# Residue-by-residue changes in a nanobody against a carrier domain-containing protein

The target is a carrier domain-containing protein from unclassified Richelia.

Target sequence: MFHLDKNKKSQYNNQLNSFSRYSRPSLSNSYAAPTNDLEKQITEIWQEVLGIAEIGIYDNFYELGGDSLSATRLVSRLRTKFPVDLPLRELLSEAMIPAKQAEMLEQILLSKIEELSEEEVAVLLFSSDQNN

Starting nanobody, with both chains numbered sequentially: QVQLVESGGGLVQPGGSLRLSCAASGFISSNDIMSWVRQAPGEGFEWVSSISHSSVSSDGDSAKGRFTTSRDDAKNTLYLQMSNLQPEDTGVYYCATFRVVNDRVELDSWGQGTQVTVSS

Predicted complex (target, then binder):
């Protein structure tokens, strides 16, 4: 009597999931490599979330096989890496492309600095001389 | 830590132009924003402009329409092209790197400044 050992099948699948990433699929757009460190960091997070070896900065998250669960994981990882208040509705509806996420993050950073008052700038500069 | 060195200041007549440079030594993190800050004599500090890693700039009210901020990543250098300078633009101009940590702005590094004097 012959039967497939369920434990070996499960062990084989676990090894594949642990050691490999999938190749980038054919997309409507060409591969475009990260052009700066921010884009590199974002594409690295996408690789981790999606399990894909190579992510272009114009790749669409859902065309790569993303879904609502993996999108939630992506947002969580982005918030951990970039400690700014990400606008979730705009992110999920309009910015599920690494280049657009980079643009959104940069705009948030610029706006925070733009909002500084004269007194806040002074405090920041004087505090740098008093650090322990 | 990044070291920042400003240059290009000087004496100029009203309506004149100057180009300031800020040479950075070391790595500038993707979370950092390079900025120009100035202090007029006897006054507080004023944010002049900031520029992102993708060369998108944001200008303060006093700089709009007159100053252009740019960066050269190959030289690791920030520029401020100032035009139509007026006496109220007189001050020390500092290059600074700001970052956001826990939704708050922190200063990472700033330079010694370069003096700009606009007088008739």
């Amino acid at each position: 009597m012959f039967h497939l050992d369920k434990n070996k099948k499960s062990q084989y699948n676990n090894q594949l999931n642990s050691f490999s990433r999938y190749s980038r699929p054919s997309l409507s757009n060409s591969y475009a490599a990260p052009t700066n460190d921010l884009e590199k960091q974002i594409t690295e997070i996408w690789q981790e979330v999606l399990g894909i070896a190579e992510i272009g900065i114009y790749d669409n998250f859902y065309e790569l096989g993303g879904d609502s669960l993996s999108a939630t994981r992506l947002v969580s990882r982005l918030r951990t890496k970039f400690p700014v208040d990400l606008p979730l509705r705009e992110l999920l509806s309009e910015a599920m492309i690494p280049a657009k996420q980079a643009e959104m993050l940069e705009q948030i950073l610029l706006s925070k600095i733009e909002e500084l008052s004269e007194e806040e700038v002074a405090v920041l500069l004087f505090s740098s001389d008093q650090n322990n | 830590q990044v070291q920042l060195v400003e240059s290009g200041g000087g004496l100029v007549q009203p309506g004149g132009s100057l180009r300031l440079s800020c040479a950075a030594s070391g790595f500038i993190s993707s979370n950092d924003i390079m900025s120009w800050v100035r202090q007029a004599p006897g006054e507080g500090f004023e944010w002049v402009s900031s520029i992102s890693h993708s060369s998108v700039s944001s200008d303060g009210d006093s700089a709009k329409g007159r100053f252009t901020t740019s960066r050269d990543d190959a030289k690791n250098t920030l520029y401020l092209q100032m035009s139509n300078l007026q006496p109220e633009d007189t001050g020390v101009y500092y290059c600074a790197t700001f970052r956001v940590v826990n939704d708050r702005v922190e200063l990472d590094s700033w330079g010694q400044g370069t003096q700009v004097t606009v007088s008739s």

Every structure and every binding outcome described here was computed, not measured in a lab.

## S35T, V100W, L107V

The S35T, V100W, L107V variant, set against the incumbent, was predicted to be an equivalent binder of the target, so the incumbent stayed. In CDR1, Ser35 only grazed the target's Ile113, and Thr35 did the same. In CDR3, Trp100 kept Val100's contacts with the target's Val84, Leu109 and Lys112, while Val107 held Leu107's places on Leu124 and Leu125 and added Ser128. The binder's Asp103 lost its salt bridge with the target's Lys112, which may have offset the small gains.

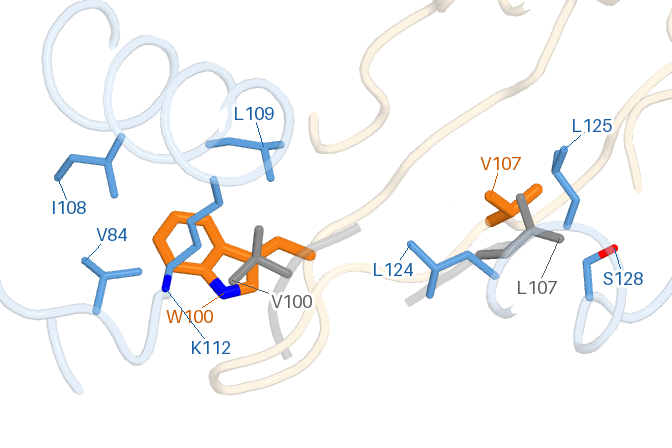
Close-up of V100W and L107V, with the old side chains gray, the new ones orange and target residues including Leu109, Lys112 and Leu124 blue. Each close-up shows one of several predicted models, with close polar atoms joined by dashes; only those that persist from model to model count as bonds in the text.

## S52Y, S55R, S57T

After S52Y, S55R, S57T, the predicted affinity for the target was higher, and this variant became the incumbent. All three replacements are in CDR2. Ser52 had touched the target's Glu106 and Leu110, and Tyr52 added Leu109. Ser55 and Ser57 had no steady contact, whereas Arg55 reached Glu106, Gln107 and Leu110, and Thr57 reached Leu110 and Glu114. Ser54's side chain swapped its hydrogen bond to Glu106 for one to Asn36. The larger side chains probably helped by covering more of the target, but the three can't be separated.

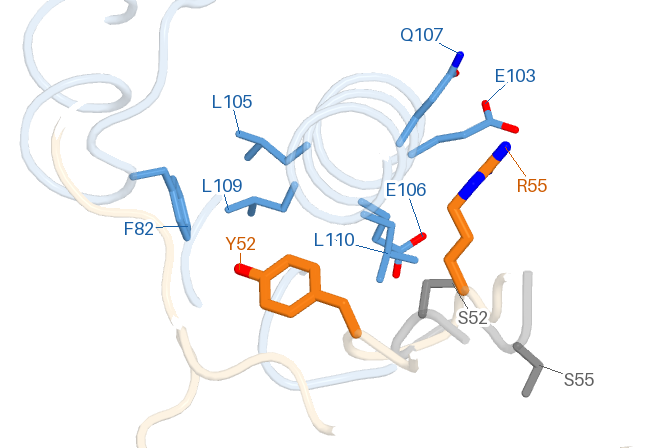
Close-up of S52Y and S55R beside target residues including Glu106, Gln107, Leu109 and Leu110.

## Y52Q, S54D, V105I

Following Y52Q, S54D, V105I, the binder was predicted to bind the target far less tightly, and the incumbent stayed. Tyr52 had lain against the target's Glu106, Leu109 and Leu110, Ser54 had bonded to Asn36 and Glu106, and CDR3's Val105 had sat among Lys112, Ile113, Leu116 and Leu124. No reliable placement was predicted for the variant, so its new contacts can't be read. Asp54 would put a negative charge near Glu106, which may have contributed.

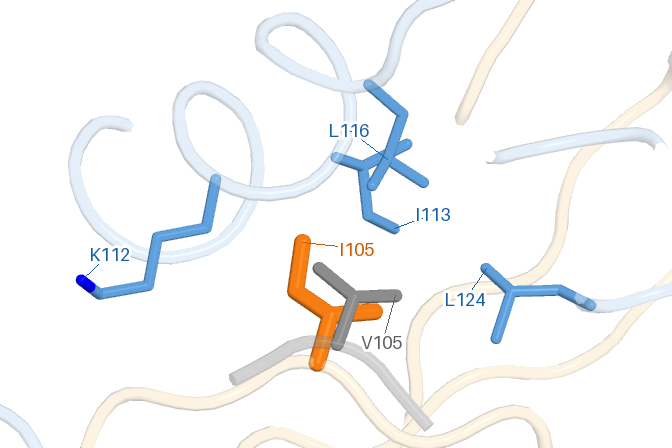
Close-up of V105I beside the target's Lys112, Ile113, Leu116 and Leu124.

## Y52W, T57A, N102R

For Y52W, T57A, N102R, the predicted change in binding was a decrease, and the incumbent stayed. Trp52 kept Tyr52's contacts and added the target's Leu38, Phe82 and Leu105. Ala57 still touched Leu110 and Glu114, and in CDR3 Arg102 grazed Pro83 just as Asn102 had. Arg55 even gained a salt bridge with Glu106. Against that, Ser54's backbone hydrogen bond to Glu106 disappeared. The contacts don't clearly explain the loss; more contact simply didn't mean better predicted binding.

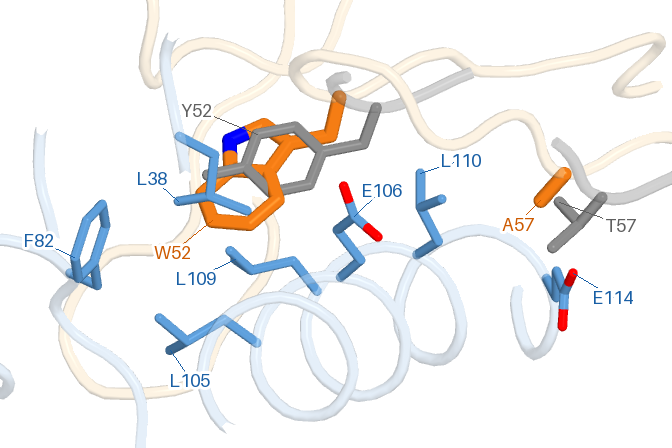
Close-up of Y52W and T57A beside target residues including Phe82, Glu106, Leu109 and Leu110.

## N31I, Y52S, V56L

The predicted affinity conferred by N31I, Y52S, V56L exceeded that of the incumbent, and this variant took its place. In CDR1, Asn31 had grazed the target's Lys81 and Phe82; Ile31 settled against Phe82 and Leu109. In CDR2, Ser52 gave up Tyr52's contact with Leu109 but hydrogen-bonded to Glu106, and residue 56 moved from the edge of Leu110 to Glu103. A greasy isoleucine suits Phe82 and Leu109 better than a polar asparagine, a likely but unisolated contributor.

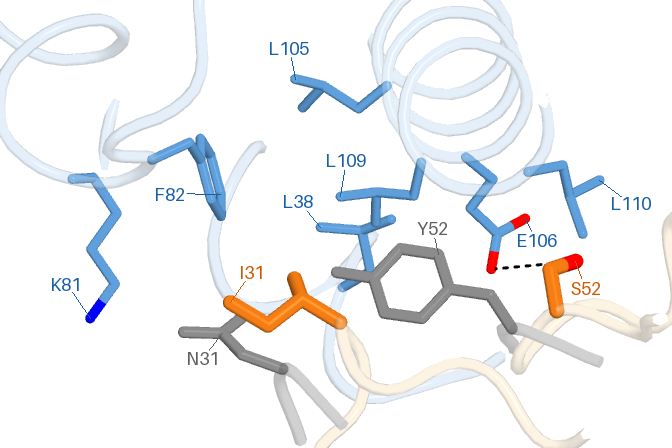
Close-up of N31I and Y52S beside target residues including Phe82, Glu106, Leu109 and Leu110.

## S58R, F98E, D103N

S58R, F98E, D103N was worth a look, because it was predicted to impair binding to the target severely. The incumbent stayed. CDR2's Ser58 had touched the target's Leu110 and hydrogen-bonded to Glu114. In CDR3, Phe98 had packed against Ile113 and Leu124, and Asp103 had formed a salt bridge with Lys112. The variant had no dependable predicted pose. A charged glutamate in Phe98's greasy surroundings is one plausible culprit, and Asn103 can't keep the salt bridge.

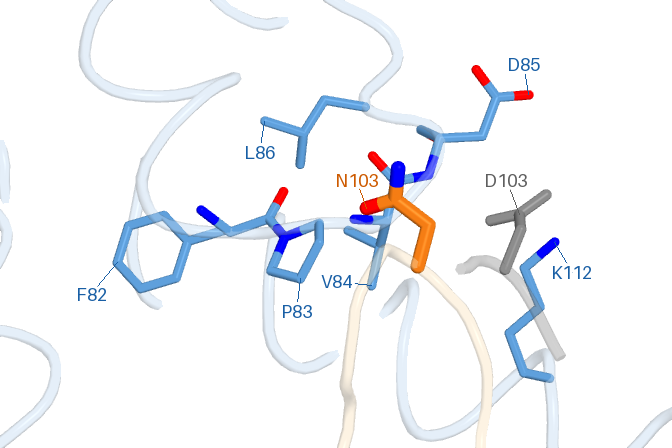
Close-up of D103N, the variant laid onto the earlier design's pose, near target residues including Pro83, Asp85 and Lys112.

## F98V

The F98V variant, set against the incumbent, was predicted to be a far weaker binder of the target, and it wasn't kept. Phe98 had bridged the target's Ile113 and Leu124; Val98 held only Ile113. Contacts elsewhere went too: Ile31 with Leu109, Trp47 with Glu114 and Ser52 with Leu110. Valine is still greasy, so its smaller size is the likelier problem.

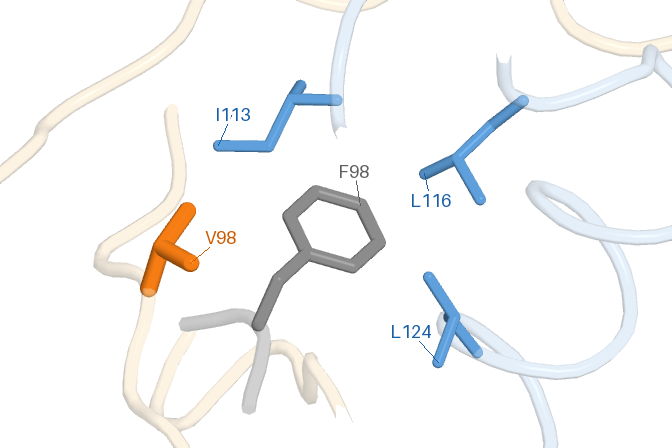
Close-up of F98V beside the target's Ile113, Leu116 and Leu124.

## S54Y

After S54Y, the predicted affinity for the target was far lower, and the incumbent stayed. Ser54, in CDR2, had hydrogen-bonded to the target's Glu106 through both backbone and side chain. Tyr54 kept the backbone bond, but its side chain bonded to Glu39 instead and lay against Glu39, Ala102, Glu103 and Glu106. The loss of the side-chain bond to Glu106 may have outweighed the added contact.

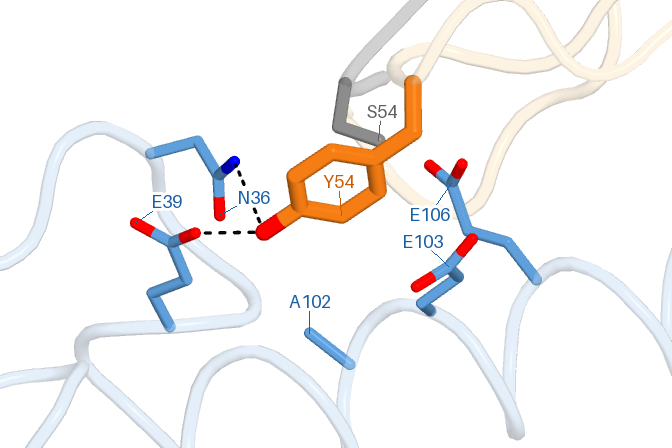
Close-up of S54Y beside target residues including Asn36, Glu39, Glu103 and Glu106.

## I33P, S52D, S58A

Following I33P, S52D, S58A, the binder was predicted to bind the target far less tightly, so nothing carried forward. CDR1's Ile33 had packed against the target's Leu109, Leu110 and Ile113. In CDR2, Ser52 had bonded to Glu106 and Ser58 to Glu114. No trustworthy pose was predicted, leaving the cause open. Asp52 would probably be repelled by Glu106, both being negatively charged.

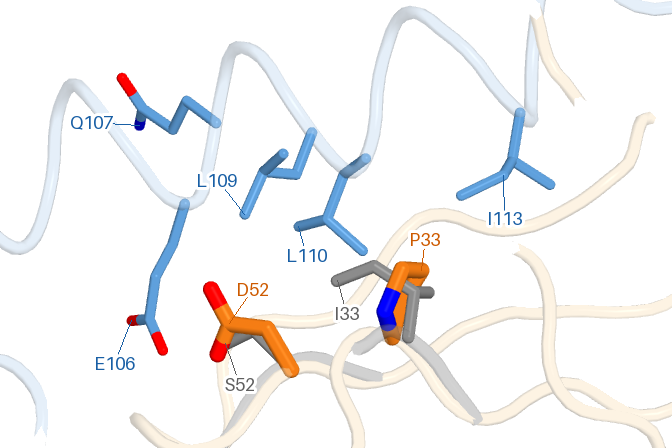
Close-up of I33P and S52D, the variant laid onto the earlier design's pose, near target residues including Glu106, Leu109 and Ile113.

## S30I, I33G, D103G

For S30I, I33G, D103G, the predicted change in binding was a large decrease, and the incumbent stayed. In CDR1, Ile30 kept Ser30's contacts with the target's Asp37 and Leu38 and added Asn36, but Gly33 merely grazed Leu109 and Ile113 where Ile33 had packed firmly. In CDR3, Gly103 lost Asp103's salt bridge with Lys112. Glycine has no side chain to supply either contact, which probably mattered, though the replacements weren't tested apart.

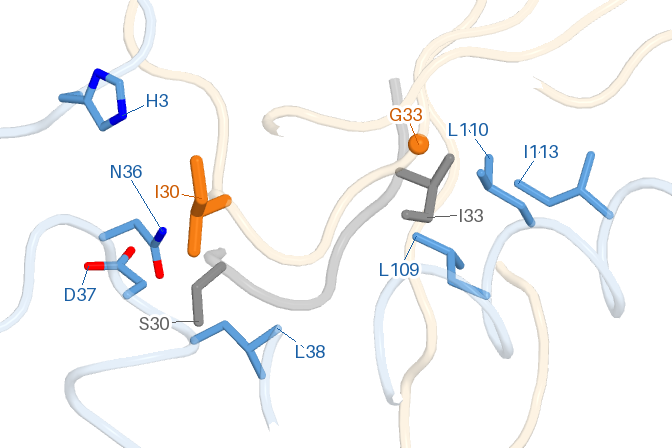
Close-up of S30I and I33G beside target residues including Asp37, Leu38, Leu109 and Ile113.

## S30N

The predicted affinity conferred by S30N trailed that of the incumbent by a wide margin, and the incumbent stayed. CDR1's Ser30 had rested on the target's Asp37 and Leu38; Asn30 touched Asn36 instead. The framework residue Val37 also lost its contact with Val121. Asparagine is larger than serine, so it may not fit the same spot, but these modest shifts don't fully explain so large a drop.

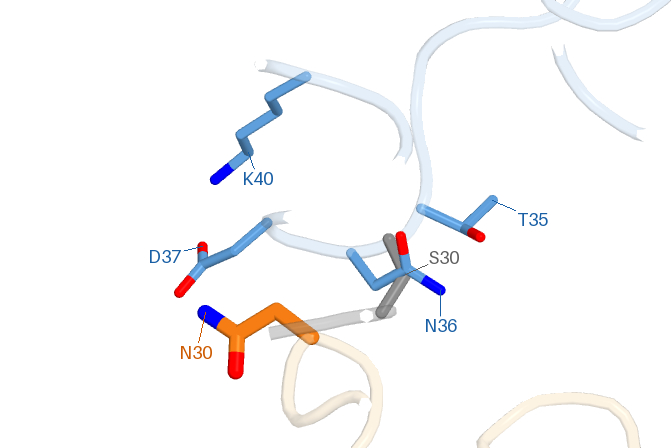
Close-up of S30N, the old binder laid onto the new pose, beside the target's Thr35, Asn36, Asp37 and Lys40.

## S30R, I31V, I51N

S30R, I31V, I51N was worth a look, because it was predicted to impair binding to the target severely. The incumbent stayed. In CDR1, Ser30 had touched the target's Asp37 and Leu38, and Ile31 had touched Phe82 and Leu109. CDR2's Ile51 had only grazed Leu110. The variant's predicted placement was too uncertain to show what replaced these contacts. Asparagine at 51 is polar beside a greasy leucine, which may have hurt.

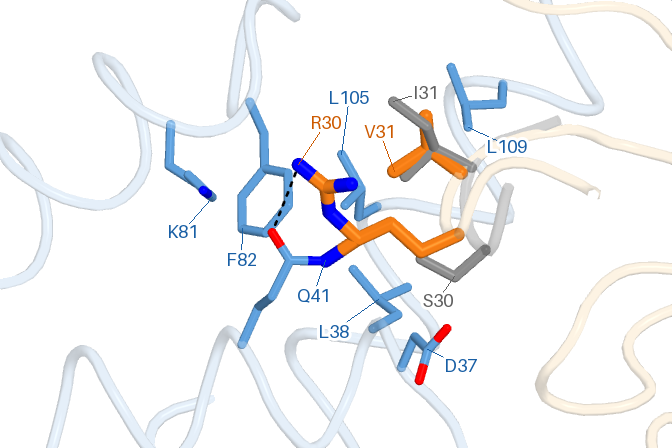
Close-up of S30R and I31V near target residues including Asp37, Leu38, Phe82 and Leu109.

## R55S

The R55S variant, set against the incumbent, was predicted to be a stronger binder of the target, and it became the incumbent. By this stage CDR2's Arg55 no longer had a steady contact with the target, and neither did Ser55. The contacts therefore don't explain the gain. They do show that little was given up at the interface by removing the large, charged side chain.

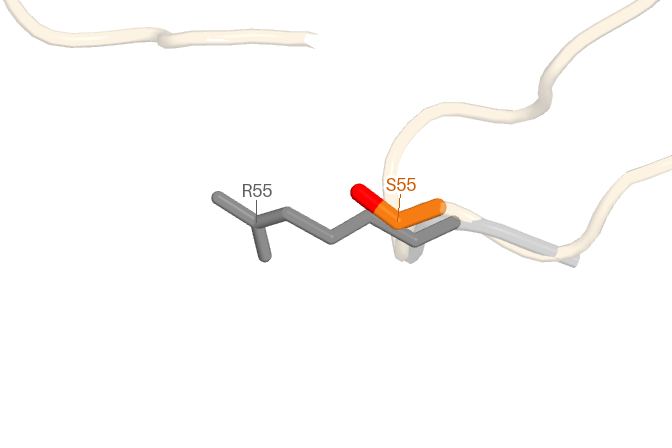
Close-up of R55S, with no target residue close enough to be drawn.

## S35F, S50F, S54A

After S35F, S50F, S54A, the predicted affinity for the target was far lower, and the incumbent stayed. CDR1's Ser35 had grazed the target's Ile113, CDR2's Ser50 had grazed Leu110 and Ile113, and Ser54 had hydrogen-bonded to Glu106. No reliable pose was predicted for the variant. Alanine can't make Ser54's side-chain hydrogen bond, and two bulky phenylalanines may also have crowded the interface.

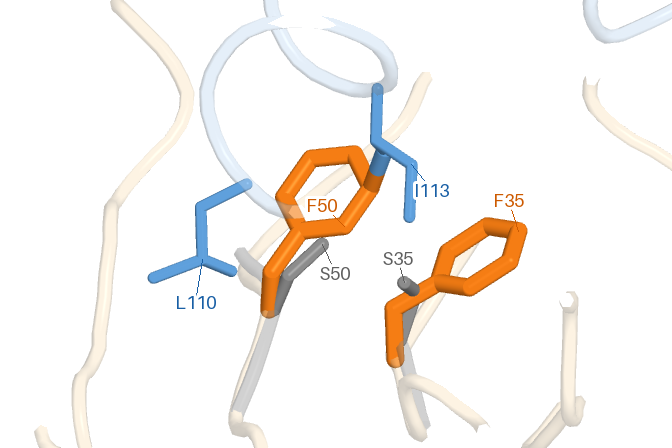
Close-up of S35F and S50F near the target's Leu110 and Ile113.

## S54D

Following S54D, the binder was predicted to bind the target far less tightly, so the incumbent stayed. Asp54 kept the backbone hydrogen bond to the target's Glu106, but its side chain bonded to Asn36 instead of Glu106. It also sat near both Glu39 and Glu106, where its negative charge was probably repelled.

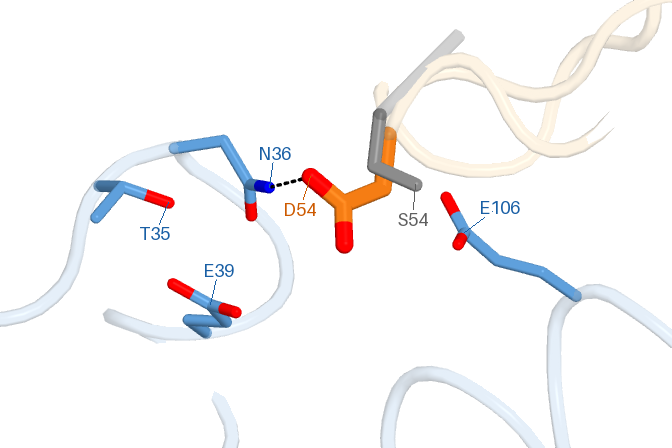
Close-up of S54D beside the target's Thr35, Asn36, Glu39 and Glu106.

## V105N

For V105N, the predicted change in binding was a large decrease, and the replacement was dropped. CDR3's Val105 had packed against the target's Lys112, Ile113 and Leu116. Asn105 lost Ile113, though it gained a hydrogen bond to Lys112's backbone. A polar side chain is probably a poor match for this largely greasy patch.

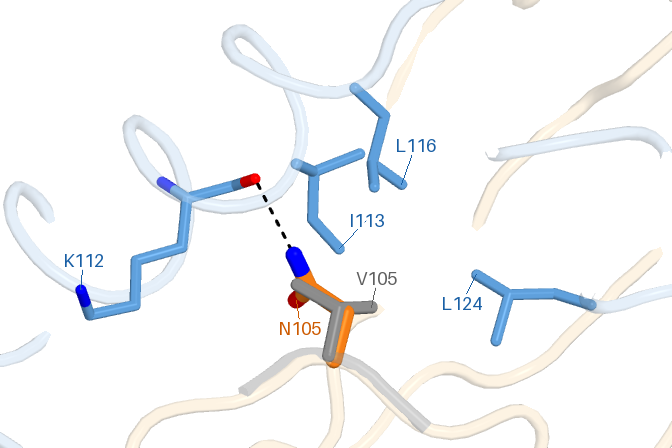
Close-up of V105N beside the target's Lys112, Ile113, Leu116 and Leu124.

## S54N, D108S, S109L

The predicted affinity conferred by S54N, D108S, S109L trailed that of the incumbent by a wide margin, and the incumbent stayed. Asn54 kept the backbone bond to the target's Glu106, but its side chain bonded to Asn36 instead. CDR3 positions 108 and 109 had no steady contact before or after. Losing the side-chain bond to Glu106 may have contributed, as may the loss of Ile31's contact with Leu109.

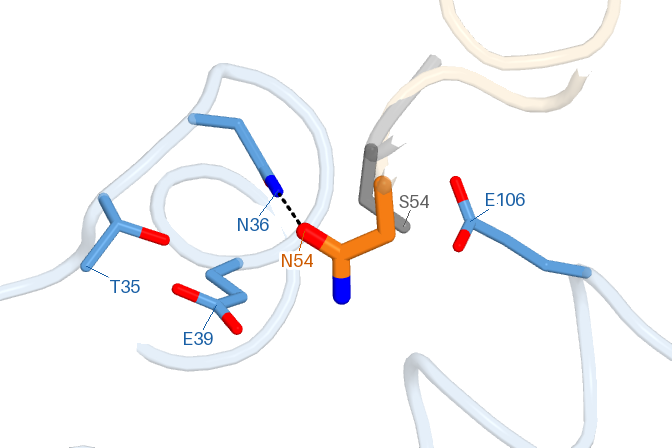
Close-up of S54N beside the target's Thr35, Asn36, Glu39 and Glu106.

## S30T, L56P, D103Y

S30T, L56P, D103Y was worth a look, because it was predicted to impair binding to the target. The incumbent stayed. Ser30 had touched the target's Asp37 and Leu38 and bonded to Gln41; Thr30 only grazed Thr35 and Asn36. Pro56 lost Leu56's light touch on Glu106, Gln107 and Leu110. Tyr103 reached Gln41, Lys81 and Phe82, but an uncharged tyrosine can't replace Asp103's salt bridge with Lys112. The whole pose shifted, so no one replacement can be blamed.

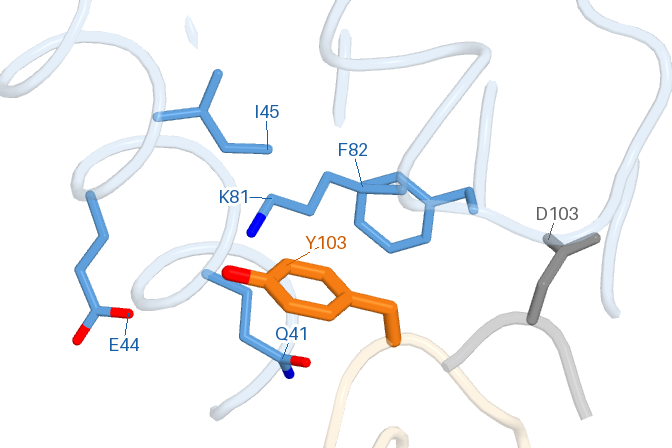
Close-up of D103Y, the old binder laid onto the new pose, beside target residues including Gln41, Lys81 and Phe82.

## The best design

The best design overall was the R55S variant, predicted to bind far more tightly than the starting nanobody. It differs from the start by N31I, V56L and S57T.

Final sequence: QVQLVESGGGLVQPGGSLRLSCAASGFISSIDIMSWVRQAPGEGFEWVSSISHSSLTSDGDSAKGRFTTSRDDAKNTLYLQMSNLQPEDTGVYYCATFRVVNDRVELDSWGQGTQVTVSS

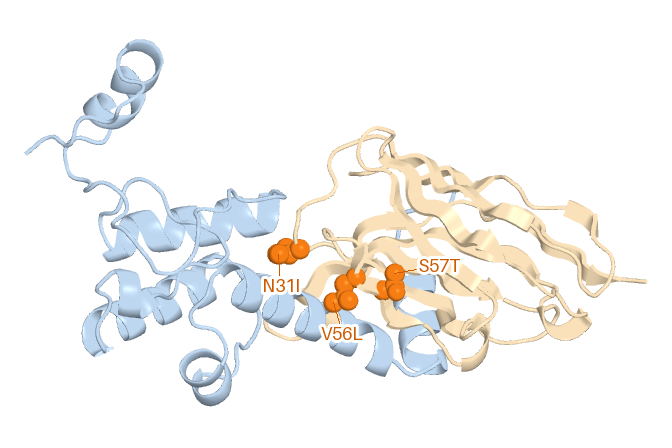
The whole final complex, with the target pale blue, the binder pale orange and the side chains that differ from the start shown as orange spheres.

## What this target wants from a binder

The predictions favor a greasy core facing the target's Leu109, Leu110, Ile113 and Leu124. Phe98 and Val105 have the clearest support, since F98V and V105N each failed alone. Ile33 and Ile31 fit the same picture, but were only tested alongside other replacements.

Around that core, the predictions favor small polar side chains facing the target's acidic residues. Ser54 is the firmest case: tyrosine and aspartate failed alone, and asparagine and alanine failed in company. Ser30 also looks sensitive, with asparagine failing alone. Serine at 52 and 58 suits Glu106 and Glu114, though position 52 also did well as tyrosine in an earlier background.

Asp103 is worth keeping for its salt bridge with Lys112; every variant that replaced it fared worse, but always with other changes. Position 55 favors serine over arginine in the final background, for reasons the contacts don't reveal.

What to avoid, on these predictions, is added negative charge near Glu39 and Glu106, polar or undersized side chains in the greasy core, and the assumption that a bigger side chain with more contacts will bind better.